# Reading a nanobody interface on a VRR-NUC domain-containing protein

The target is a VRR-NUC domain-containing protein: MPPRLTDHERRLRTITEAAWQSKVQQLLTVYGWRWFHAPNNRPGRGGYVQNIKAGYPDITAVRGNRTIYAELKTETGKTTEDQDAWLEDLANAGHETYVWRPRDIDDVIAILSSQWKPAKAA

The starting binder is a 125-residue nanobody: EVQLQASGGGFVQPGGSLRLSCAASGYDFSLYLMGWFRQAPGKEREFVSAIGRRSRDKTYYADSVKGRFTISRDNSKNTVYLQMNSLRAEDTATYYCAPSLGEYNYGNENVYLYWGQGTQVTVSS

Predicted complex (target, then binder):
Amino acid sequence: MPPRLTDHERRLRTITEAAWQSKVQQLLTVYGWRWFHAPNNRPGRGGYVQNIKAGYPDITAVRGNRTIYAELKTETGKTTEDQDAWLEDLANAGHETYVWRPRDIDDVIAILSSQWKPAKAA
Amino acid sequence: EVQLQASGGGFVQPGGSLRLSCAASGYDFSLYLMGWFRQAPGKEREFVSAIGRRSRDKTYYADSVKGRFTISRDNSKNTVYLQMNSLRAEDTATYYCAPSLGEYNYGNENVYLYWGQGTQVTVSS
Repeated sequence: MPPRLTDHERRLRTITEAAWQSKVQQLLTVYGWRWFHAPNNRPGRGGYVQNIKAGYPDITAVRGNRTIYAELKTETGKTTEDQDAWLEDLANAGHETYVWRPRDIDDVIAILSSQWKPAKAA
Repeated sequence: EVQLQASGGGFVQPGGSLRLSCAASGYDFSLYLMGWFRQAPGKEREFVSAIGRRSRDKTYYADSVKGRFTISRDNSKNTVYLQMNSLRAEDTATYYCAPSLGEYNYGNENVYLYWGQGTQVTVSS
């Protein structure tokens, strides 16, 4: 049987990155995280440049002894090589790293609401 | 309701083999990395193996099990497997499976979302 999108899957694909970003930021605030959203690395009007390294994660968040780095994507969006490299290096440094899409909303809630447990060295 | 049912454990002599299964329900199995961890009495839970969520699944193994254990998954059956060969006494533990979105953190138990009861593996002469 050929693959078909359910109504739920179709609705997820209509969610813009901006709307998804707003939802995640709301959840971060509700669950008591201090967070930062990295700005776009494009030059501003008048030649000014925001100098954010290529692929740096969209979200940095801290709460207690937890630090999270997350890339936010639309339902069908793909990470770039630079984004993957940053997330891998941050994970190897011991931080939680994720790529979150709208389909992950329930898991994002679980991740952001949970209490940190001490991680063992890998 | 998320459920993870691990099975296939038992008693086996050193050098023997067992195949563990973990049947998952209550979530979209194909979207998650699946990991196996184990815990012996009096010890911390430790990473054993993980398998990525795409059809081109990357596999990961703790150094202590490389070459002896093989992880696989069947997304049509919502099941992850661990084939354990050349078993040793130090492999004795309760084995647990769990899903994660933190694929780059595959060895970190704190990124795994839900845990089942596990299955006991006992290796003794």

The target site includes a helix bearing Asp84, Leu87, Glu88 and Ala91, a strand running from Glu96 to Trp100, and a helical stretch bearing Arg103, Asp104, Asp107 and Ile111. The nanobody meets it mainly through its CDR3 and CDR1 loops. Numbering is sequential along each chain and follows no antibody scheme.

All structures and binding outcomes here are computed, not measured. Each candidate carries mutations in the binder and is compared with the baseline, the best design so far.

## 1. Tyr104 to Arg

Tyr104, in CDR3, hydrogen-bonds to target Asp84 and rests against Asp84, Leu87 and Glu88. The predicted change in binding with arginine is a decrease.

No reliable pose emerges. A positive charge looks attractive beside two acids, but a flexible arginine probably cannot replace the broad ring lying on this helix.

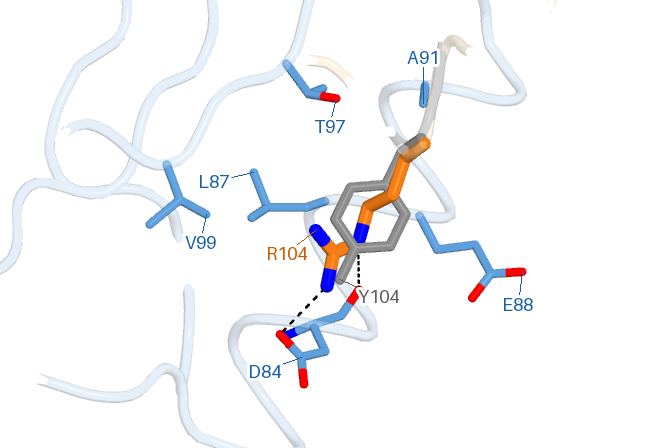
Tyr104 to Arg near target Asp84, Leu87 and Glu88, with the old side chain gray, the new one orange and target residues blue. Here and below, any dashes link polar atoms that lie close in one sampled model; the discussion ignores those that don't recur across predictions.

## 2. Tyr32 to Phe and Asn105 to Ala

Tyr32, in CDR1, hydrogen-bonds to target Asp107. Asn105, in CDR3, touches target Ala91 and hydrogen-bonds to Thr97 and the backbones of His95 and Thr97. Set against the baseline, the candidate's predicted binding is about the same.

The binder docks differently, with Phe32 grazing target Trp116 and Ala105 brushing Glu88, Ala91 and Asn92. The tie therefore says little about whether the original pose needs those hydrogen bonds. Neither mutation is kept.

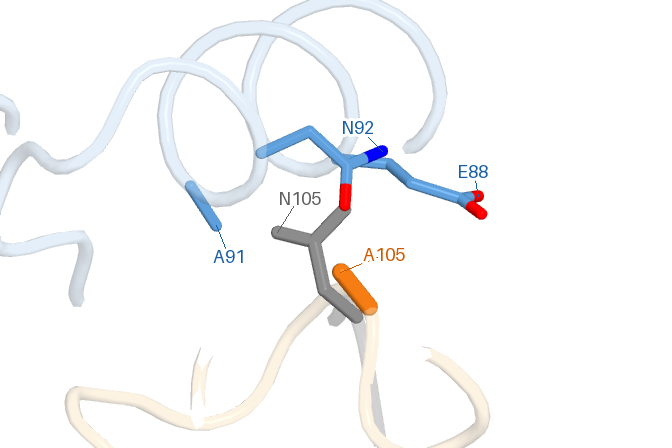
Asn105 to Ala near target Glu88, Ala91 and Asn92, with the old binder laid onto the new pose.

## 3. Tyr32 to Phe and Gly102 to Val

Tyr32 again gives up the hydroxyl that bonds to target Asp107, while Gly102, in CDR3, lightly touches target Thr97 and Tyr98. Modelled against the target, the pair shows a large loss in affinity.

There is no dependable pose. Valine may crowd the target strand, though its effect cannot be separated from that of Phe32.

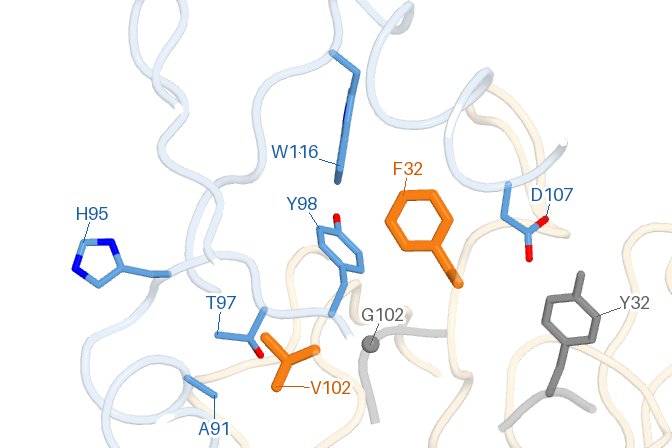
Gly102 to Val and Tyr32 to Phe, with target Thr97, Tyr98 and Asp107.

## 4. Asn110 to Ile

Asn110, in CDR3, lies against target Lys117. The computed effect of isoleucine is an increase in binding.

The pose shifts, Ile110 settles against target Glu96 and Trp116, and framework Glu44 stops touching target Lys120. A nonpolar side chain plausibly suits the tryptophan ring and the glutamate's carbon stem. This becomes the baseline.

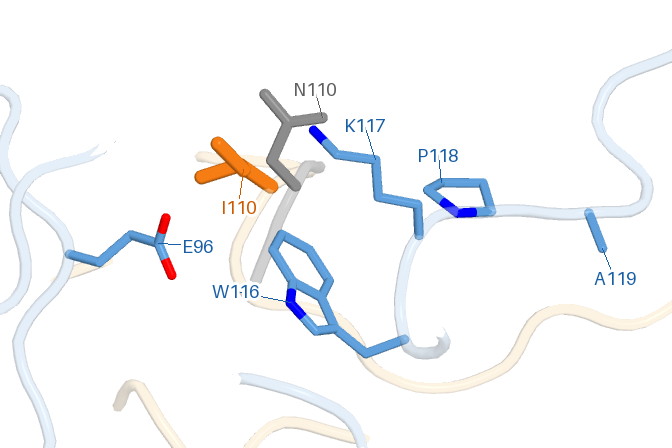
Asn110 to Ile near target Glu96, Trp116 and Lys117.

## 5. Leu31 to Ser and Asn105 to Arg

Leu31, in CDR1, leans on target Arg103, and Asn105 bonds to target His95 and Thr97. Compared with the baseline, this candidate is predicted to bind far more weakly.

No pose can be trusted. Arginine may be too long to fit where asparagine reaches the backbone, and serine offers less surface than leucine, so either could contribute.

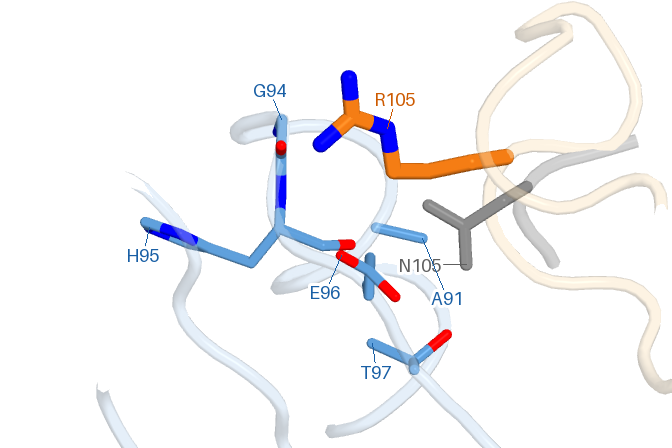
Asn105 to Arg near target Ala91, His95 and Thr97, with the variant laid onto the earlier design's pose.

## 6. Tyr114 to His

Tyr114, in CDR3, hydrogen-bonds to target Asp107. With histidine, the model shows a loss in affinity.

His114 keeps the bond and presses against Asp107, but the pose shifts. Binder Tyr32 leaves Asp107, and binder Leu101 leaves target Asp104. The cost may lie in this rearrangement, and the baseline stands.

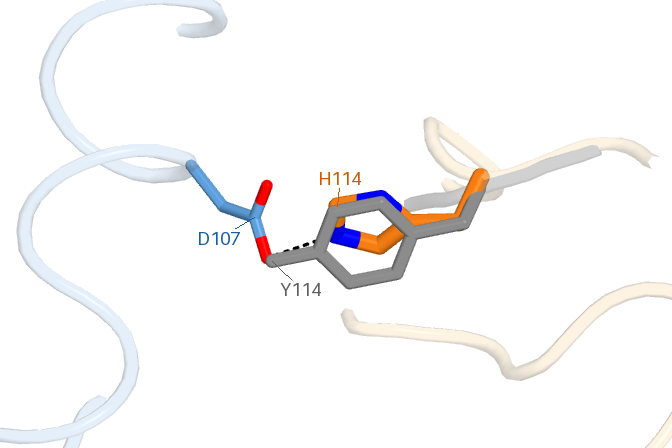
Tyr114 to His beside target Asp107, with the old binder laid onto the new pose.

## 7. Leu31 to Ile

Leu31 rests on target Arg103. Predicted binding is essentially unchanged with isoleucine.

Ile31 only grazes the arginine, which suggests that a snug fit here is not critical. Leucine stays.

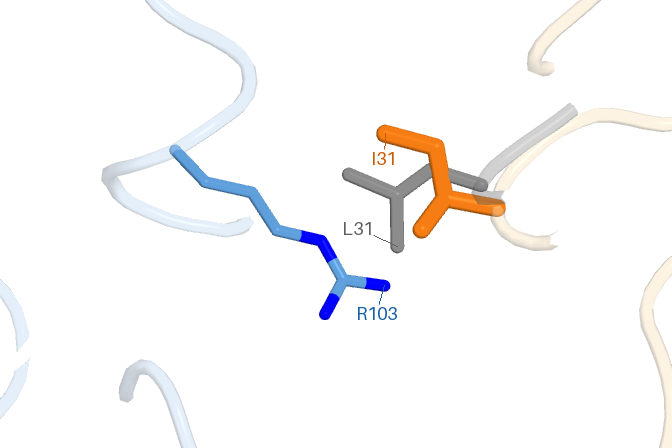
Leu31 to Ile beside target Arg103.

## 8. Leu31 to Gly and Ile110 to Leu

Leu31 contacts target Arg103, and Ile110 contacts target Glu96 and Trp116. Next to the baseline, the candidate's predicted binding is inferior.

Gly31 makes no lasting contact, while Leu110 trades Glu96 for target Lys117 and keeps Trp116. The missing side chain or the altered branching could be responsible.

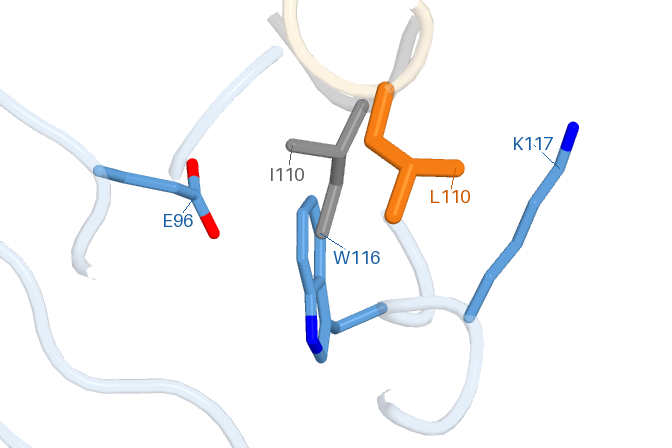
Ile110 to Leu near target Glu96, Trp116 and Lys117.

## 9. Ile110 to Asn and Leu113 to Ala

Ile110 sits against target Glu96 and Trp116, and Leu113, also in CDR3, covers target Asp107, Ile111 and Trp116. The modelled result is a loss in affinity.

The binder adopts another pose, with Asn110 making no stable contact and Ala113 touching target Pro118. Removing two sizeable nonpolar side chains probably unseats this part of the loop, though their shares are unknown.

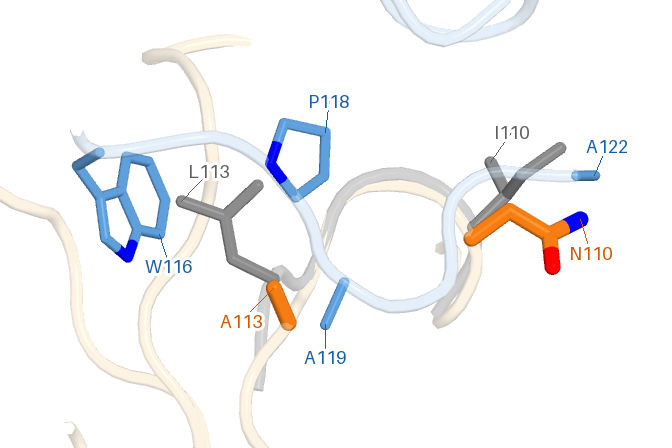
Leu113 to Ala and Ile110 to Asn near target Trp116 and Pro118, with the old binder laid onto the new pose.

## 10. Phe29 to Ile and Val111 to Thr

Phe29, in CDR1, has no consistent target contact, while Val111, in CDR3, rests on target Tyr98. The predicted change in binding is an increase.

Ile29 also stays off the target. Thr111, shaped like valine but more polar, keeps Tyr98 and adds target Glu96. In CDR2, Arg53 gains a hydrogen bond to the backbone of target Val99 and Arg54 a salt bridge to Asp84, while binder Tyr104 loses its bond to Asp84. The benefit may be partly indirect, and neither mutation can claim it alone. Both enter the baseline.

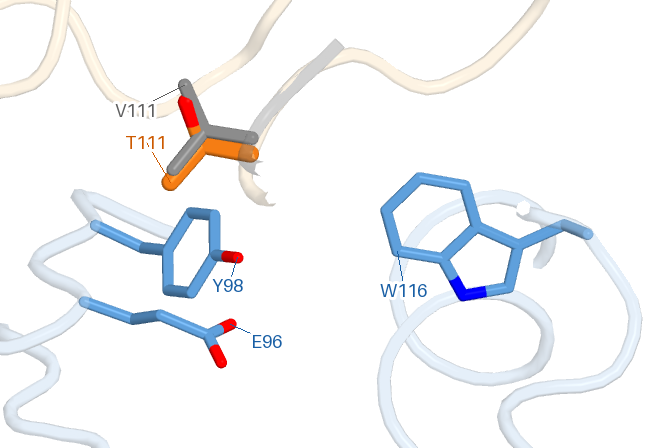
Val111 to Thr near target Glu96, Tyr98 and Trp116.

## 11. Asp57 to Pro

Asp57, in CDR2, makes no sustained contact with the target. The proline candidate is hard to distinguish from the baseline in predicted binding.

Pro57 makes none either, but the pose shifts and the new bonds from binder Arg53 and Arg54 disappear, suggesting that they are dispensable. The mutation is not kept.

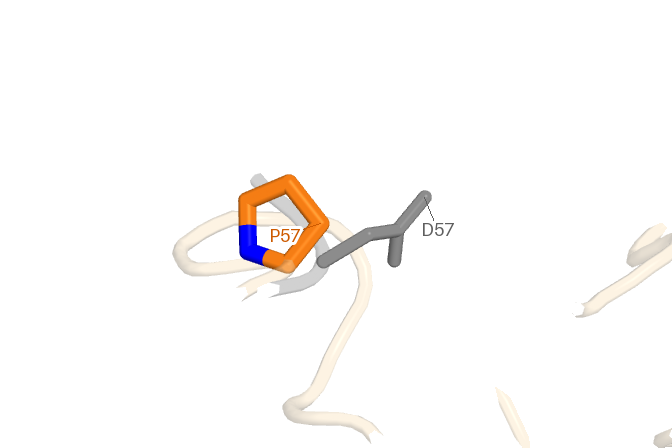
Asp57 to Pro, with no target residue close enough to be drawn.

## 12. Tyr114 to His

Tyr114 still hydrogen-bonds to target Asp107, now in a baseline carrying Ile29 and Thr111. Modelled against the target, histidine gives a gain in affinity.

His114 keeps that bond, while binder Tyr32 leaves Asp107 and Arg53 loses its bond to target Val99. These contacts do not explain the gain. Unlike in candidate 6, the pose holds and binder Leu101 keeps its contacts, so the mutation's value seems to depend on its background. His114 joins the baseline.

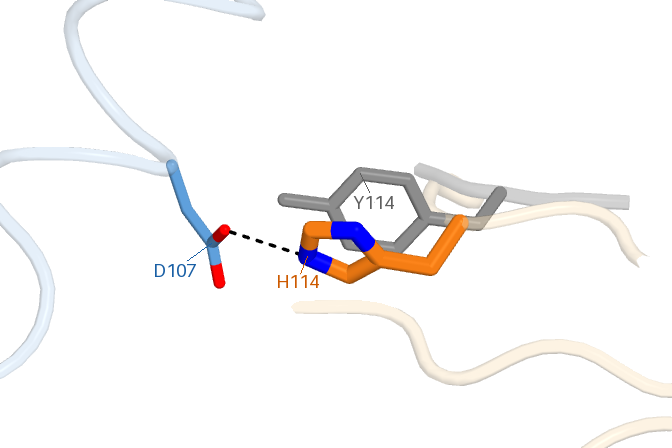
Tyr114 to His beside target Asp107.

## 13. Glu103 to Tyr and Ile110 to Asn

Glu103, in CDR3, has no persistent target contact, and Ile110 lies against target Glu96. The computed change in binding is a large decrease.

No credible pose is found. Asn110 reverses an earlier favorable mutation, but this pair cannot show how much of the damage comes from Tyr103.

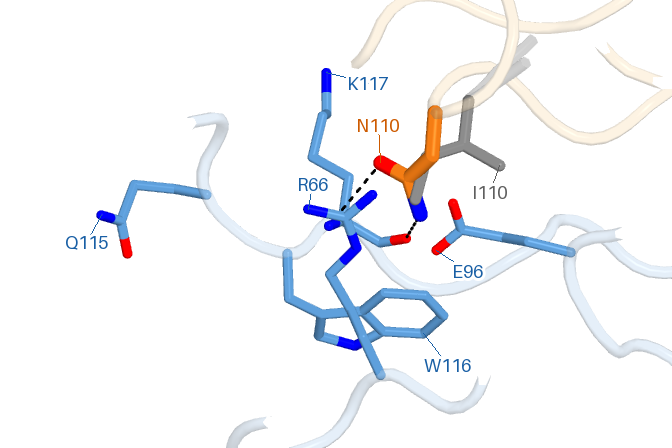
Ile110 to Asn near target Arg66, Glu96 and Trp116.

## 14. Gly102 to Trp

Gly102 just brushes target Thr97 and Tyr98. Set against the baseline, the tryptophan candidate's predicted binding is far inferior.

The pose is again uncertain. Together with the valine in candidate 3, this suggests that there is little room beside the strand, or that the loop needs glycine's backbone flexibility.

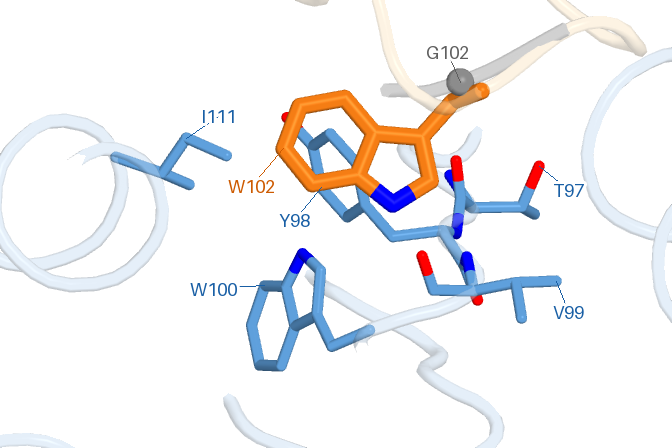
Gly102 to Trp near target Thr97, Tyr98 and Trp100, with the variant laid onto the earlier design's pose.

## 15. Asn105 to Gly

Asn105 touches target Ala91 and Glu96 and hydrogen-bonds to His95 and Thr97. With glycine, the model shows a large loss in affinity.

No convincing pose remains. The asparagine amide, able to both donate and accept hydrogen bonds, likely anchors this pose. That fits the arginine result and also the alanine candidate, which held level but docked differently.

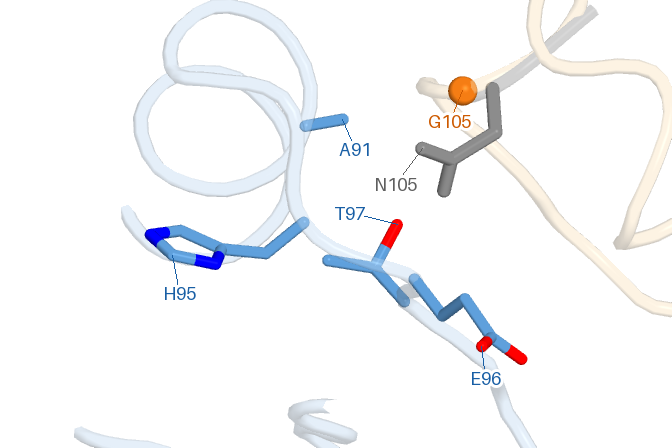
Asn105 to Gly near target Ala91, His95, Glu96 and Thr97.

## 16. Glu103 to Tyr

Glu103, with no regular target contact, is now mutated alone. The predicted change in binding is a steep decrease.

Tyr103 hydrogen-bonds to target Asp84, lies against Asp84, Leu87 and Val99, and forms a backbone bond with Thr97. Binder Lys58 also gains a salt bridge to target Glu88. However, binder Asn105 leaves target Ala91 and binder Tyr27 loses its bond to Asp107. The ring may disturb the loop's established fit, a reminder that new contacts need not improve a design.

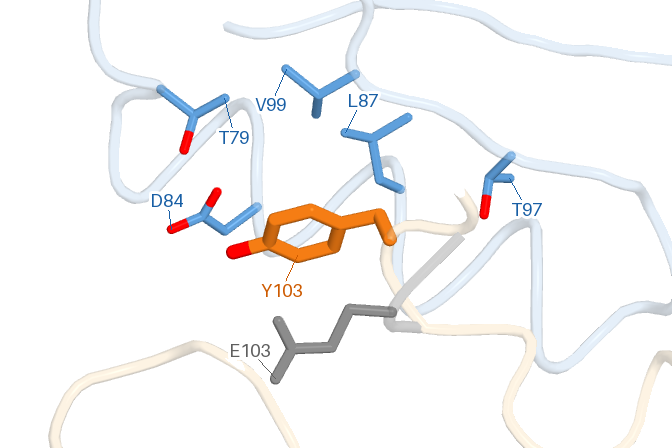
Glu103 to Tyr near target Asp84, Leu87, Thr97 and Val99.

## 17. Asp57 to Pro and Asn108 to Lys

Neither Asp57 in CDR2 nor Asn108 in CDR3 holds a contact with the target. Compared with the baseline, the candidate's predicted binding is superior.

Lys108 hydrogen-bonds to the backbone of target Gly94, binder Leu113 gains contact with target Ala110, and Pro57 stays clear of the target. Lysine's reach offers a plausible explanation, since proline alone made little difference on an earlier baseline, but Lys108 is never tested alone. Both mutations are kept.

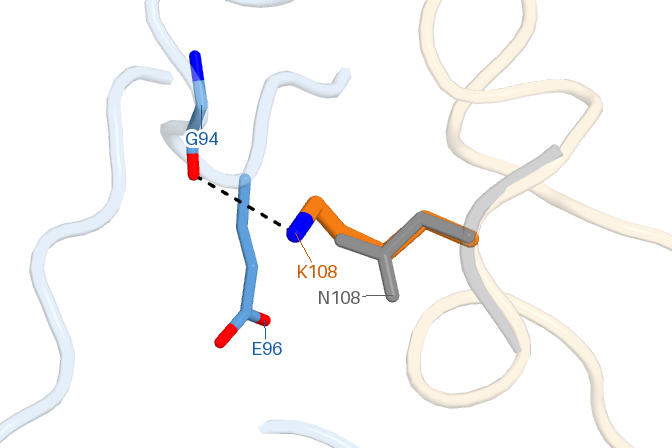
Asn108 to Lys near target Gly94 and Glu96.

## What this target wants from a binder

Candidate 17 is the best design overall, with a confidently modelled interface and predicted binding far better than the starting design's. It carries Phe29 to Ile, Asp57 to Pro, Asn108 to Lys, Asn110 to Ile, Val111 to Thr and Tyr114 to His.

Its sequence is: EVQLQASGGGFVQPGGSLRLSCAASGYDISLYLMGWFRQAPGKEREFVSAIGRRSRPKTYYADSVKGRFTISRDNSKNTVYLQMNSLRAEDTATYYCAPSLGEYNYGKEITYLHWGQGTQVTVSS

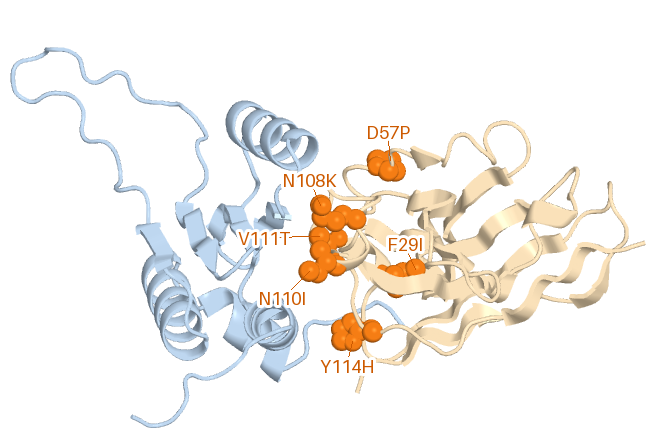
The final complex, with the target pale blue, the binder pale orange and the side chains that differ from the start as orange spheres.

The predictions favor an interface carried mainly by CDR3. They call for glycine at binder position 102 beside the target strand, a tyrosine ring at 104 over target Asp84, Leu87 and Glu88, and asparagine at 105 bonding to target His95 and Thr97. Lysine at 108 usefully reaches the backbone of target Gly94, although its separate contribution is unproven.

Nonpolar surface is favored at binder Ile110, finally against target Arg66 and Glu96, and appears useful at Leu113, against target Asp107, Ala110 and Ile111. Binder Leu101 and Thr111 both lie on target Tyr98. Target Asp107 takes hydrogen bonds from binder Tyr27 and His114, with histidine preferred only in the later background. In CDR1, Leu31 rests on target Arg103, and Tyr32 bonds to target Arg103 and Asp104.

The predictions argue against bulk at binder position 102, tyrosine at 103, arginine at 104, losing the amide at 105 in this pose, and stripping nonpolar surface from 110 and 113 together.